A glutamate near the middle of a cluster of acidic side chains is the most distinctive residue of this site, which also offers tyrosines and exposed backbone. The target is a DUF1851 domain-containing protein from Duganella, possibly just one domain of it, and the binder is a 76-residue minibinder. All structures here are predicted, and every verdict on binding is computed from their interfaces rather than measured.

Target sequence: MPLIIEISRAWGWAGIHPEEVVAENDFGNLLVRATDGRYWRITPEEGMCEVVADDKASFEVLLRDQEFLHDWYMCELVEVARKHLGELTPPRKYCLKVPGYLGGAYDMPNLASAPIHEIIGMAGDLARQTYEPPSAPLLCDC

Starting binder: MKLFPKLADIHALYQKFKKTGDLAIKAEVEKKLEELAEAARKGTDSLEKMLSKRLLRIIARYFEILEKIEAEHRKR

Predicted starting complex, target first:
């Protein structure tokens, strides 16, 4: 299954219509160009899928922003993960066993690794369950 | 940073609000989120700064969703 298809399946509820994955970090975060020309970031450990740039020009400005790059590369946490878990072997990425928005610490022993498809798929399904508003109950429900 | 684990208890209360629409529970969740946000603003080193920004982003997302959940319950 292409990663684009898994993104659509697991994160489409957030409004993303993915066309191309343009970047990945070591914690399975994705930068994705959508069919509307906007650039989205998927942050599995935060349950976030949001527009970060409205067009290519704005995206290129973002890629030179040192505050963004510090948040994107996560170099300090990546080094903690690498030291304790070892180097990544594709298609694996580091991840949190319990994501941060559910109370997972950004430290050992909550660090792990998994294939990127699993990280993206499970994180999208969980974020949907957490953030999606409730449905109205059926009037005839027993 | 040791602030993220505090979200576990907040998330449990959030789920109770999501299920019930009980505005007293919403107020308790909001109070706890605000207290956590204040604690997060005190981080100073490079890793703590990154993690503090992420925590504040998560807290802001919870505030947004609390309003949507309340609105959905009102549609009854």
């Amino acid at each position: 299954m292409p990663l684009i298809i898994e993104i659509s399946r697991a994160w489409g509820w957030a409004g993303i219509h993915p066309e191309e994955v343009v970047a990945e970090n070591d914690f399975g975060n994705l930068l994705v160009r959508a069919t509307d020309g906007r650039y989205w970031r998927i942050t599995p450990e935060e349950g976030m899928c949001e527009v970060v740039a409205d067009d290519k020009a704005s995206f290129e400005v973002l890629l030179r922003d040192q505050e963004f790059l510090h948040d994107w590369y996560m170099c300090e946490l990546v080094e903690v993960a690498r030291k304790h878990l070892g180097e990544l072997t594709p298609p694996r990425k580091y991840c949190l066993k319990v994501p941060g928005y559910l109370g997972g610490a950004y430290d050992m022993p909550n660090l792990a690794s998994a294939p990127i498809h699993e990280i993206i798929g499970m994180a999208g399904d969980l974020a949907r369950q957490t953030y999606e508003p409730p449905s109205a109950p059926l009037l005839c429900d027993c | 940073m040791k602030l993220f684990p505090k979200l576990a208890d907040i998330h449990a209360l959030y789920q109770k609000f999501k299920k019930t629409g009980d505005l007293a529970i919403k107020a308790e969740v909001e109070k706890k989120l605000e207290e956590l946000a204040e604690a997060a603003r005190k981080g100073t080193d490079s890793l703590e700064k990154m993690l503090s920004k992420r925590l504040l982003r998560i807290i802001a997302r919870y505030f947004e969703i609390l309003e949507k959940i309340e609105a959905e319950h009102r549609k009854r």

That glutamate is the target's Glu46, and with Glu45 and Asp71 it faces the binder's helix 3. The binder's helix 1 runs along the target's Tyr101, Leu102 and Thr130. Each candidate is built on the best design so far and compared with it, beginning with the starting binder.

The first candidate carries Ala8Thr, Lys53Trp and Arg57Met, and is predicted to be a much worse binder. Lys53 had formed a salt bridge with the target's Glu67, and Arg57 with its Glu46 and Asp71, while Ala8 only grazed the surface. No reliable pose emerges. Lost positive charge is a likely cause, though the replacements cannot be judged separately.

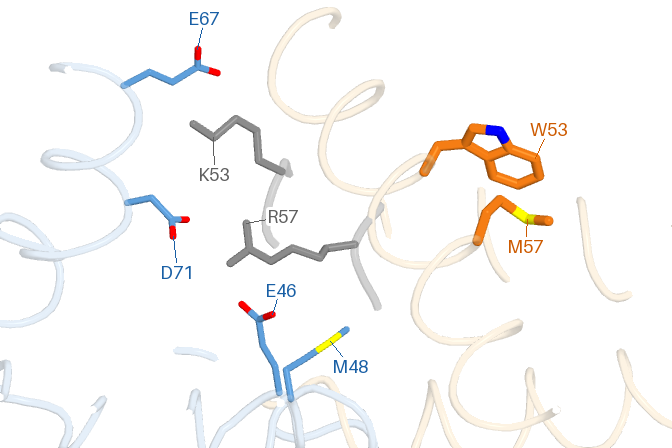
Arg57Met and Lys53Trp are overlaid on the earlier pose near Glu46, Glu67 and Asp71, with old side chains gray, new ones orange and target residues blue. Only one of the repeated predictions is pictured each time, with dashes for its possible hydrogen bonds; the description keeps to bonds found in a majority of the models.

Arg57Glu, Ile58Leu and Tyr62Arg, placed in the best design so far, shift predicted binding sharply for the worse. The complex is too uncertain to read. Glu57 would bring negative charge to the target's acids, and the other replacements disturb Ile58's packing against its Glu46 and Tyr101 and Tyr62's hydrogen bond to the Tyr101 backbone.

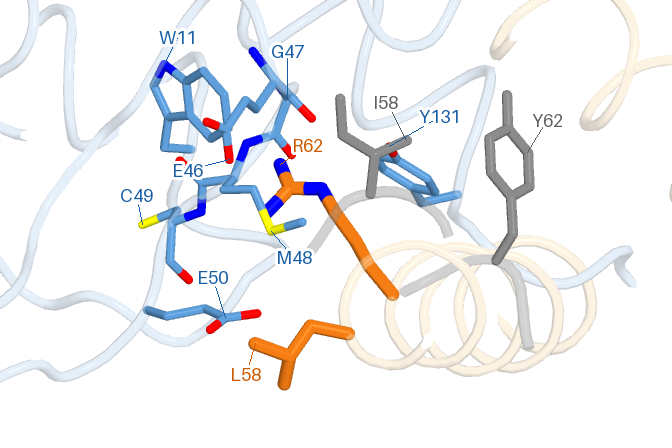
Tyr62Arg and Ile58Leu are overlaid on the earlier pose near the target's Glu46, Met48 and Tyr131.

Following Met50Phe, the binder is expected to bind about as strongly as before. The ring keeps methionine's contacts with the target's Asp71 and Met74 and adds His70, while hydrogen bonds elsewhere are both gained and lost. There seems to be room for a larger nonpolar group, but no clear reward.

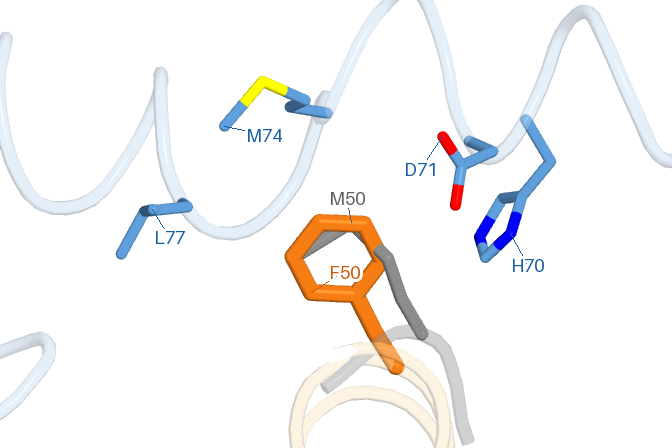
Met50Phe is shown with the target's His70, Asp71, Met74 and Leu77.

Arg54Ser gives what is probably a far worse binder, as modelled. Arg54, in helix 3, had bridged to the target's Glu45, Glu46 and Asp71, hydrogen-bonded to the Asp71 backbone and lain against Met74, despite the like charge of the target's Arg41 nearby. Serine has neither the reach nor the charge, and no dependable pose is found.

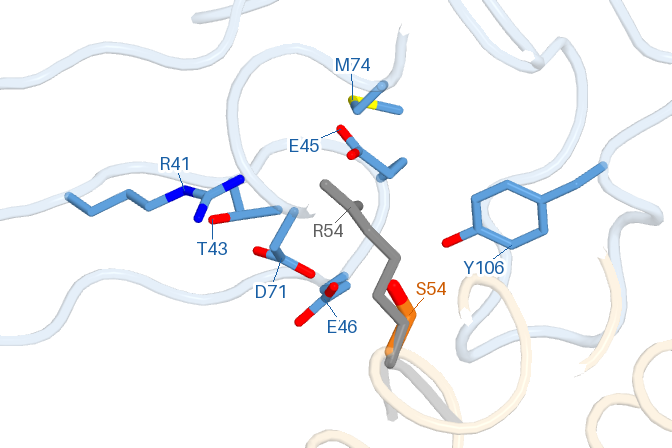
Arg54Ser is overlaid on the earlier pose among the target's Arg41, Glu45, Glu46 and Asp71.

Pro5His, Arg54Trp and Glu72Tyr together move predicted binding in a strongly unfavorable direction. Pro5 had only skimmed the target, and Glu72 had rested on its Pro134. The pose becomes uncertain, plausibly because tryptophan offers the acidic cluster bulk without charge, although the other replacements may contribute.

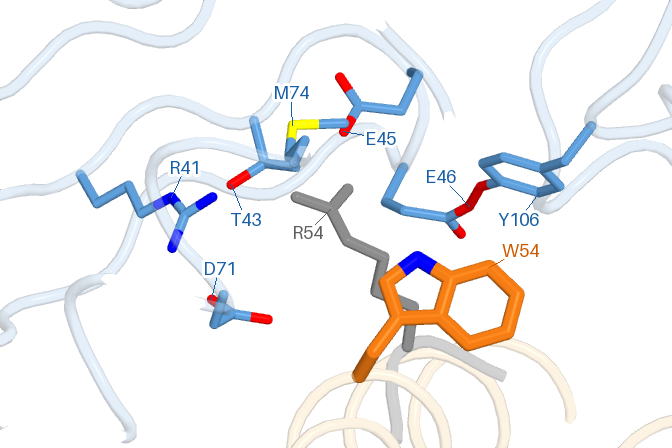
Arg54Trp is shown with the target's Glu45, Glu46, Asp71 and Met74.

With Arg54Gln, the binder is predicted to bind much more weakly. Glutamine is fairly long and can donate hydrogen bonds, yet it yields no trustworthy pose. Polarity alone apparently cannot stand in for arginine's salt bridges.

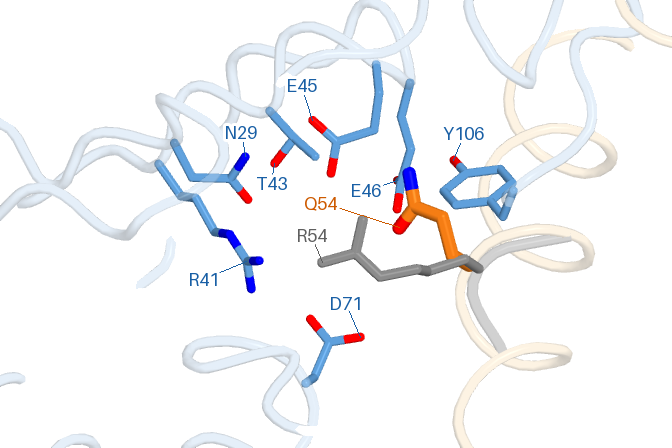
Arg54Gln is overlaid on the earlier pose near the target's Glu45, Glu46 and Asp71.

Arg54Tyr makes for a far poorer binder in the prediction. A ring and a hydroxyl could in principle pack and hydrogen-bond here, but the placement is again unreliable. Small, polar and aromatic substitutes all lack the positive, branched guanidinium group, which suggests that this is what the target's clustered carboxylates require.

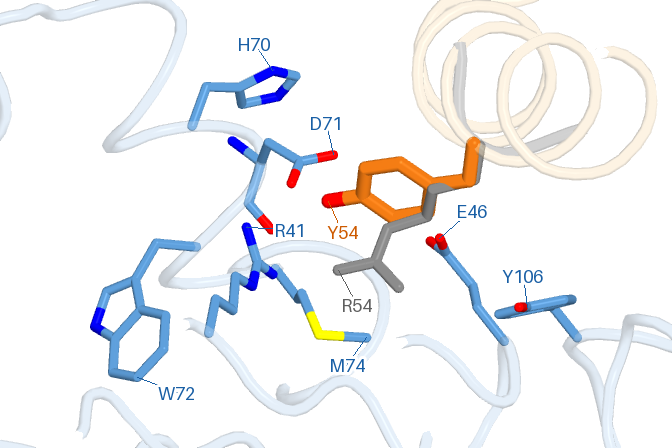
Arg54Tyr is overlaid on the earlier pose near the target's Glu46, Asp71 and Met74.

Lys53Tyr, introduced into the best design so far, shifts computed binding heavily for the worse. The salt bridge to the target's Glu67 disappears, and tyrosine finds no lasting partner. The pose also moves: the binder's Phe4 leaves the target's Gly100 and Tyr106, and Leu7 leaves Tyr101. This charge pair may help hold the whole binder in register.

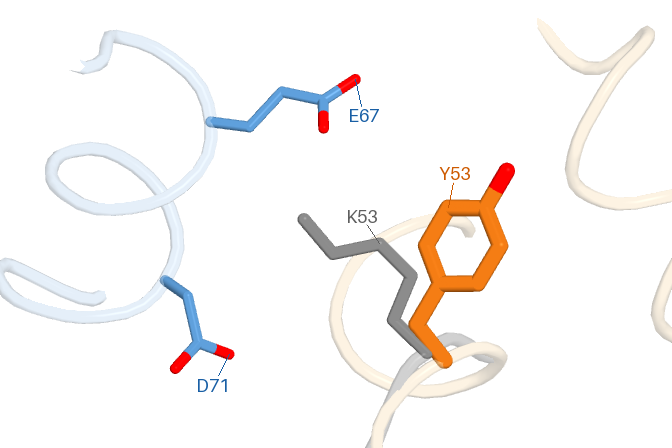
Lys53Tyr is shown with the target's Glu67 and Asp71.

After Lys2Arg, Pro5Glu and Arg61Asn, predicted binding is about as strong as before. Position 2 loses its salt bridge to the target's Asp107, and position 5 remains marginal. Asn61 gives up arginine's hydrogen bond to the target's Gly47 backbone but still lies against Met48 and Tyr131. Neither lost interaction seems indispensable in this combination.

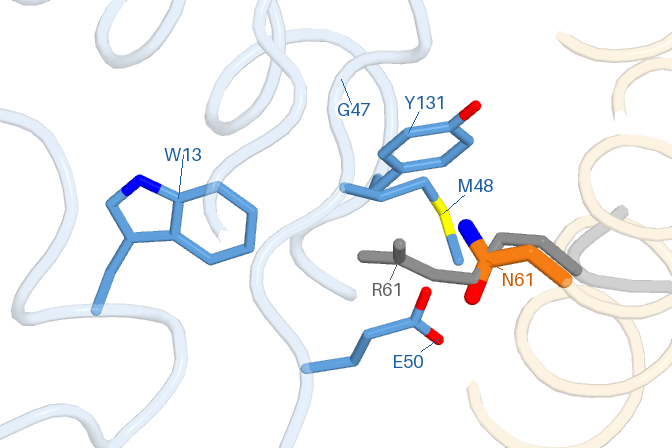
Arg61Asn is shown with the target's Gly47, Met48, Glu50 and Tyr131.

Pro5Val, Met50Glu and Arg61Tyr produce what is expected to be a much worse binder. No credible pose remains. Glu50 would put a carboxylate where methionine touched the target's Asp71, so repulsion is a reasonable suspicion, but the ring at binder position 61 could also fit poorly.

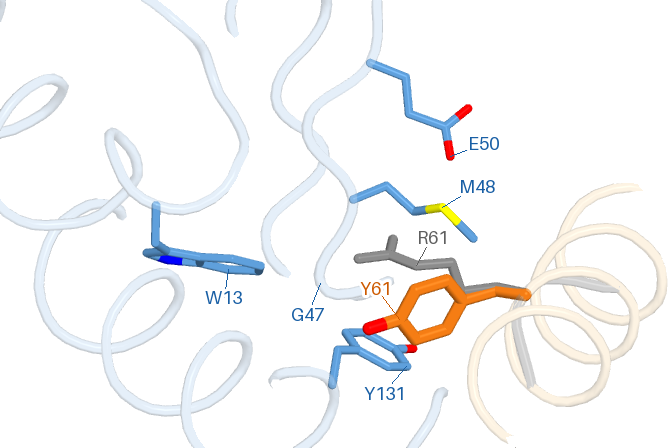
Arg61Tyr is overlaid on the earlier pose near the target's Gly47, Met48, Glu50 and Tyr131.

His73Tyr, set into the best design so far, leaves predicted binding about where it was. Near the end of helix 3, tyrosine settles against the target's Pro134, which histidine hardly reached. The binder's Glu72 loses its contact with that proline, so one contact may simply substitute for the other.

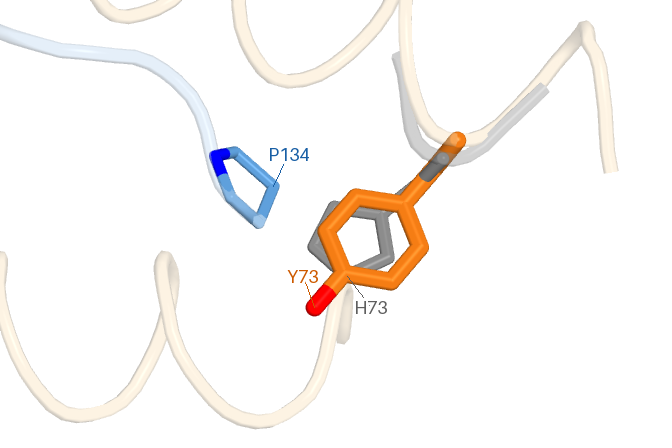
His73Tyr is shown with the target's Pro134.

Following Ser46Tyr, Arg54Gly and Tyr62Phe, the binder is modelled to bind far more weakly. The hydroxyls that bonded Ser46 to the target's His70 and Glu76, and Tyr62 to its Tyr101 backbone, are displaced or removed, and the pose is unresolved. Given the earlier single replacements, losing Arg54 could be enough.

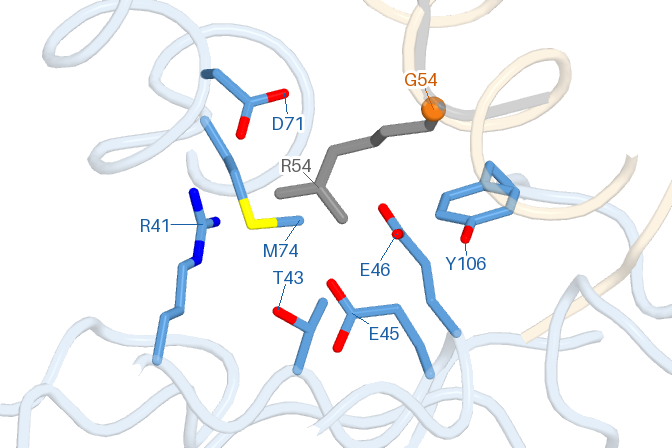
Arg54Gly is overlaid on the earlier pose among the target's Glu45, Glu46, Asp71 and Met74.

Ile65Gln is probably a better binder, by prediction, and becomes the best design so far. Glutamine lies against the target's Tyr131 as isoleucine did, and the binder's Ile69 loses contact with Pro134. These contacts do not explain the gain, though a flexible polar side chain may suit this part of helix 3.

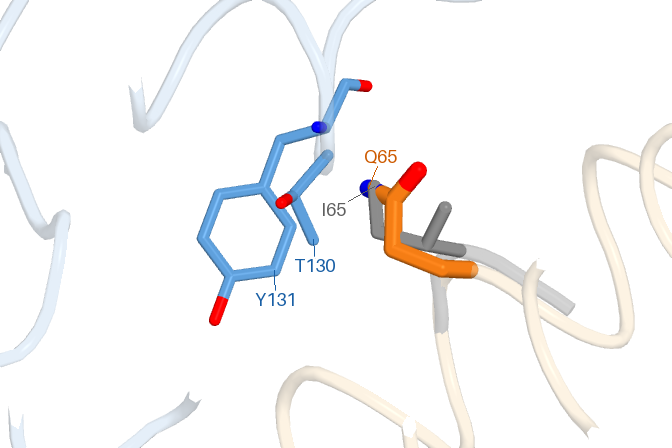
Ile65Gln is shown with the target's Thr130 and Tyr131.

Phe4Glu, Ala8Leu and Ser46Asn, added to this new design, shift predicted binding very unfavorably. Phe4 had nestled against the target's Gly100 and Tyr106, whereas glutamate lies along its Gly103 to Ala105 loop. Asn46 touches the target's Glu76 without serine's hydrogen bonds, and Leu8 stays peripheral. Extra packing by the binder's Met50 and Leu51 evidently does not compensate.

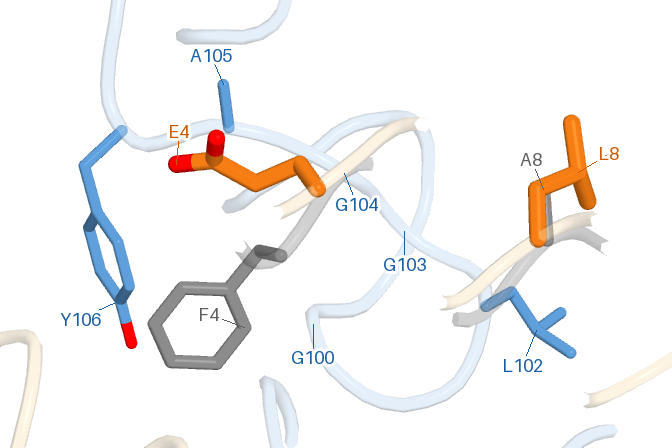
Phe4Glu and Ala8Leu are shown with the target's Gly100, Leu102, Gly103 and Tyr106.

With Arg57Phe, the binder is expected to bind much less strongly. Arginine had paired with the target's Glu46 and Asp71 while resting on Met48. Phenylalanine might preserve the packing but cannot pair with acids, and no convincing pose results. Here a single replacement shows that position 57 matters in its own right.

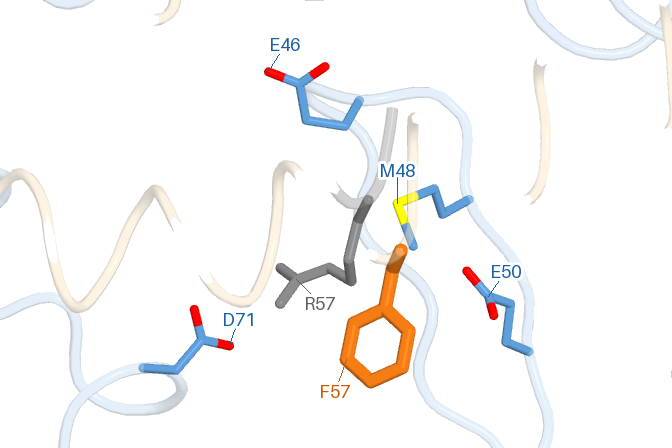
Arg57Phe is shown with the target's Glu46, Met48, Glu50 and Asp71.

Pro5Arg, Tyr62Ile and Lys75Arg yield a far worse predicted binder. Position 5 still only brushes the target, and position 75 has no stable contact before or after. The visible change is at 62, where isoleucine loses the hydrogen bond to the target's Tyr101 backbone and scarcely reaches Tyr131. That is the likeliest cause, though it is not isolated.

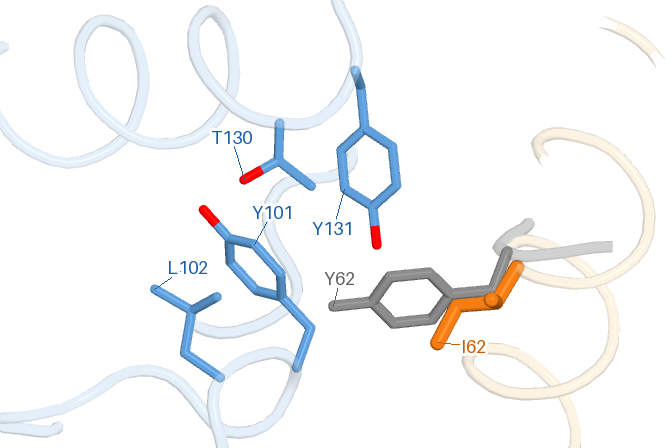
Tyr62Ile is shown with the target's Tyr101, Leu102, Thr130 and Tyr131.

Gln15Glu, Arg57Lys and Gln65Lys, placed in the best design so far, push computed binding steeply downward. Lys57 stays on the target's Met48 but pairs with Glu50 instead of Glu46 and Asp71. Lys65 moves from the target's Tyr131 to Glu132, and Glu15 loses its faint contact. The binder's Tyr14 and Lys18 also trade backbone hydrogen bonds for interactions with Glu132. Keeping a positive charge at 57 does not rescue this combination.

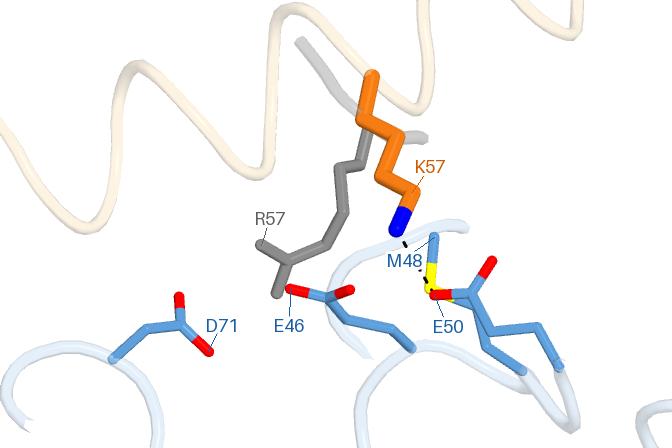
Arg57Lys is shown with the target's Glu46, Met48, Glu50 and Asp71.

Following Gln15Met, Leu47Phe and Ser52Gly, the binder is predicted to bind more strongly, and all three are carried forward. Phe47 keeps leucine's contact with the target's Glu76 and extends onto Leu77, while Met15 is marginal and position 52 stays clear of the target. Wider nonpolar packing may outweigh losses such as Ser46's hydrogen bond to the target's His70, but no replacement earns the credit alone.

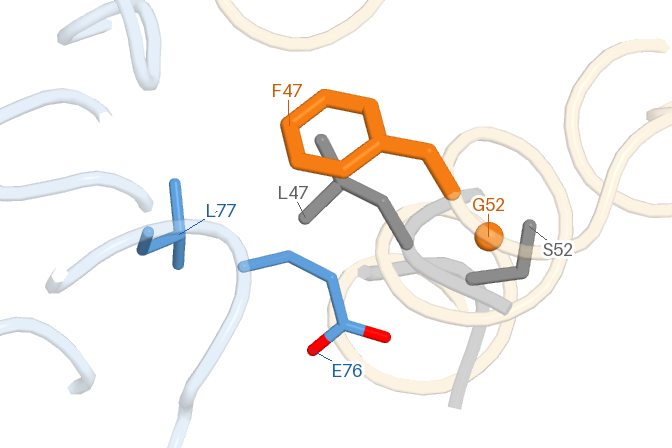
Leu47Phe and Ser52Gly are shown with the target's Glu76 and Leu77.

Arg61Leu is probably a worse binder, according to the prediction. Leucine retains contact with the target's Tyr131 but loses the Gly47 backbone hydrogen bond and a salt bridge that arginine now makes with Glu50. The binder's Arg57 also releases the target's Asp71. Since asparagine was tolerated in an earlier combination, polarity may matter here more than charge.

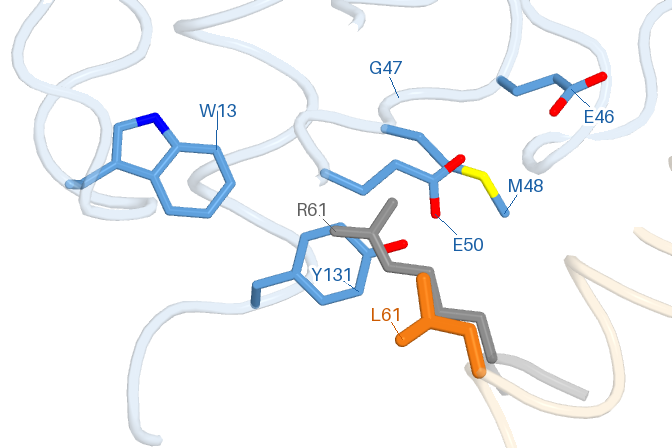
Arg61Leu is shown with the target's Glu46, Gly47, Glu50 and Tyr131.

The best design overall carries Gln15Met, Leu47Phe, Ser52Gly and Ile65Gln. Its modelled interface is confident, and it is predicted to bind far better than the start.

Final binder: MKLFPKLADIHALYMKFKKTGDLAIKAEVEKKLEELAEAARKGTDSFEKMLGKRLLRIIARYFEQLEKIEAEHRKR

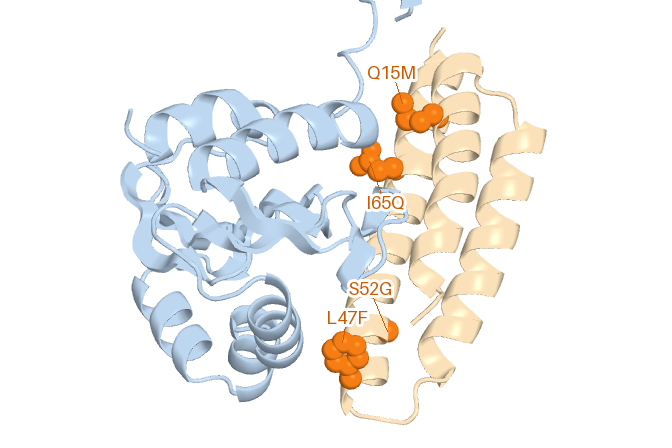
The final complex is shown with the target pale blue, the binder pale orange and side chains that differ from the start as orange spheres.

The predictions favor, above all, a basic face on the binder's helix 3: arginine at 54 for the target's Glu45, Glu46 and Asp71, arginine at 57 for Glu46 and Asp71, and lysine at 53 for Glu67. Beside it, they favor glutamine over isoleucine at 65, against the target's Tyr131, and a polar side chain at 61. With less certainty, since the evidence comes from combined replacements, they favor phenylalanine at 47 over the target's Leu77, phenylalanine at 4 against Tyr106, and a tyrosine at 62 that reaches the Tyr101 backbone. Binder position 50 accepts methionine or phenylalanine, and 73 accepts histidine or tyrosine. The predictions weigh most heavily against uncharged side chains at 53, 54 or 57, however large, and suggest keeping acidic ones away from the target's carboxylates.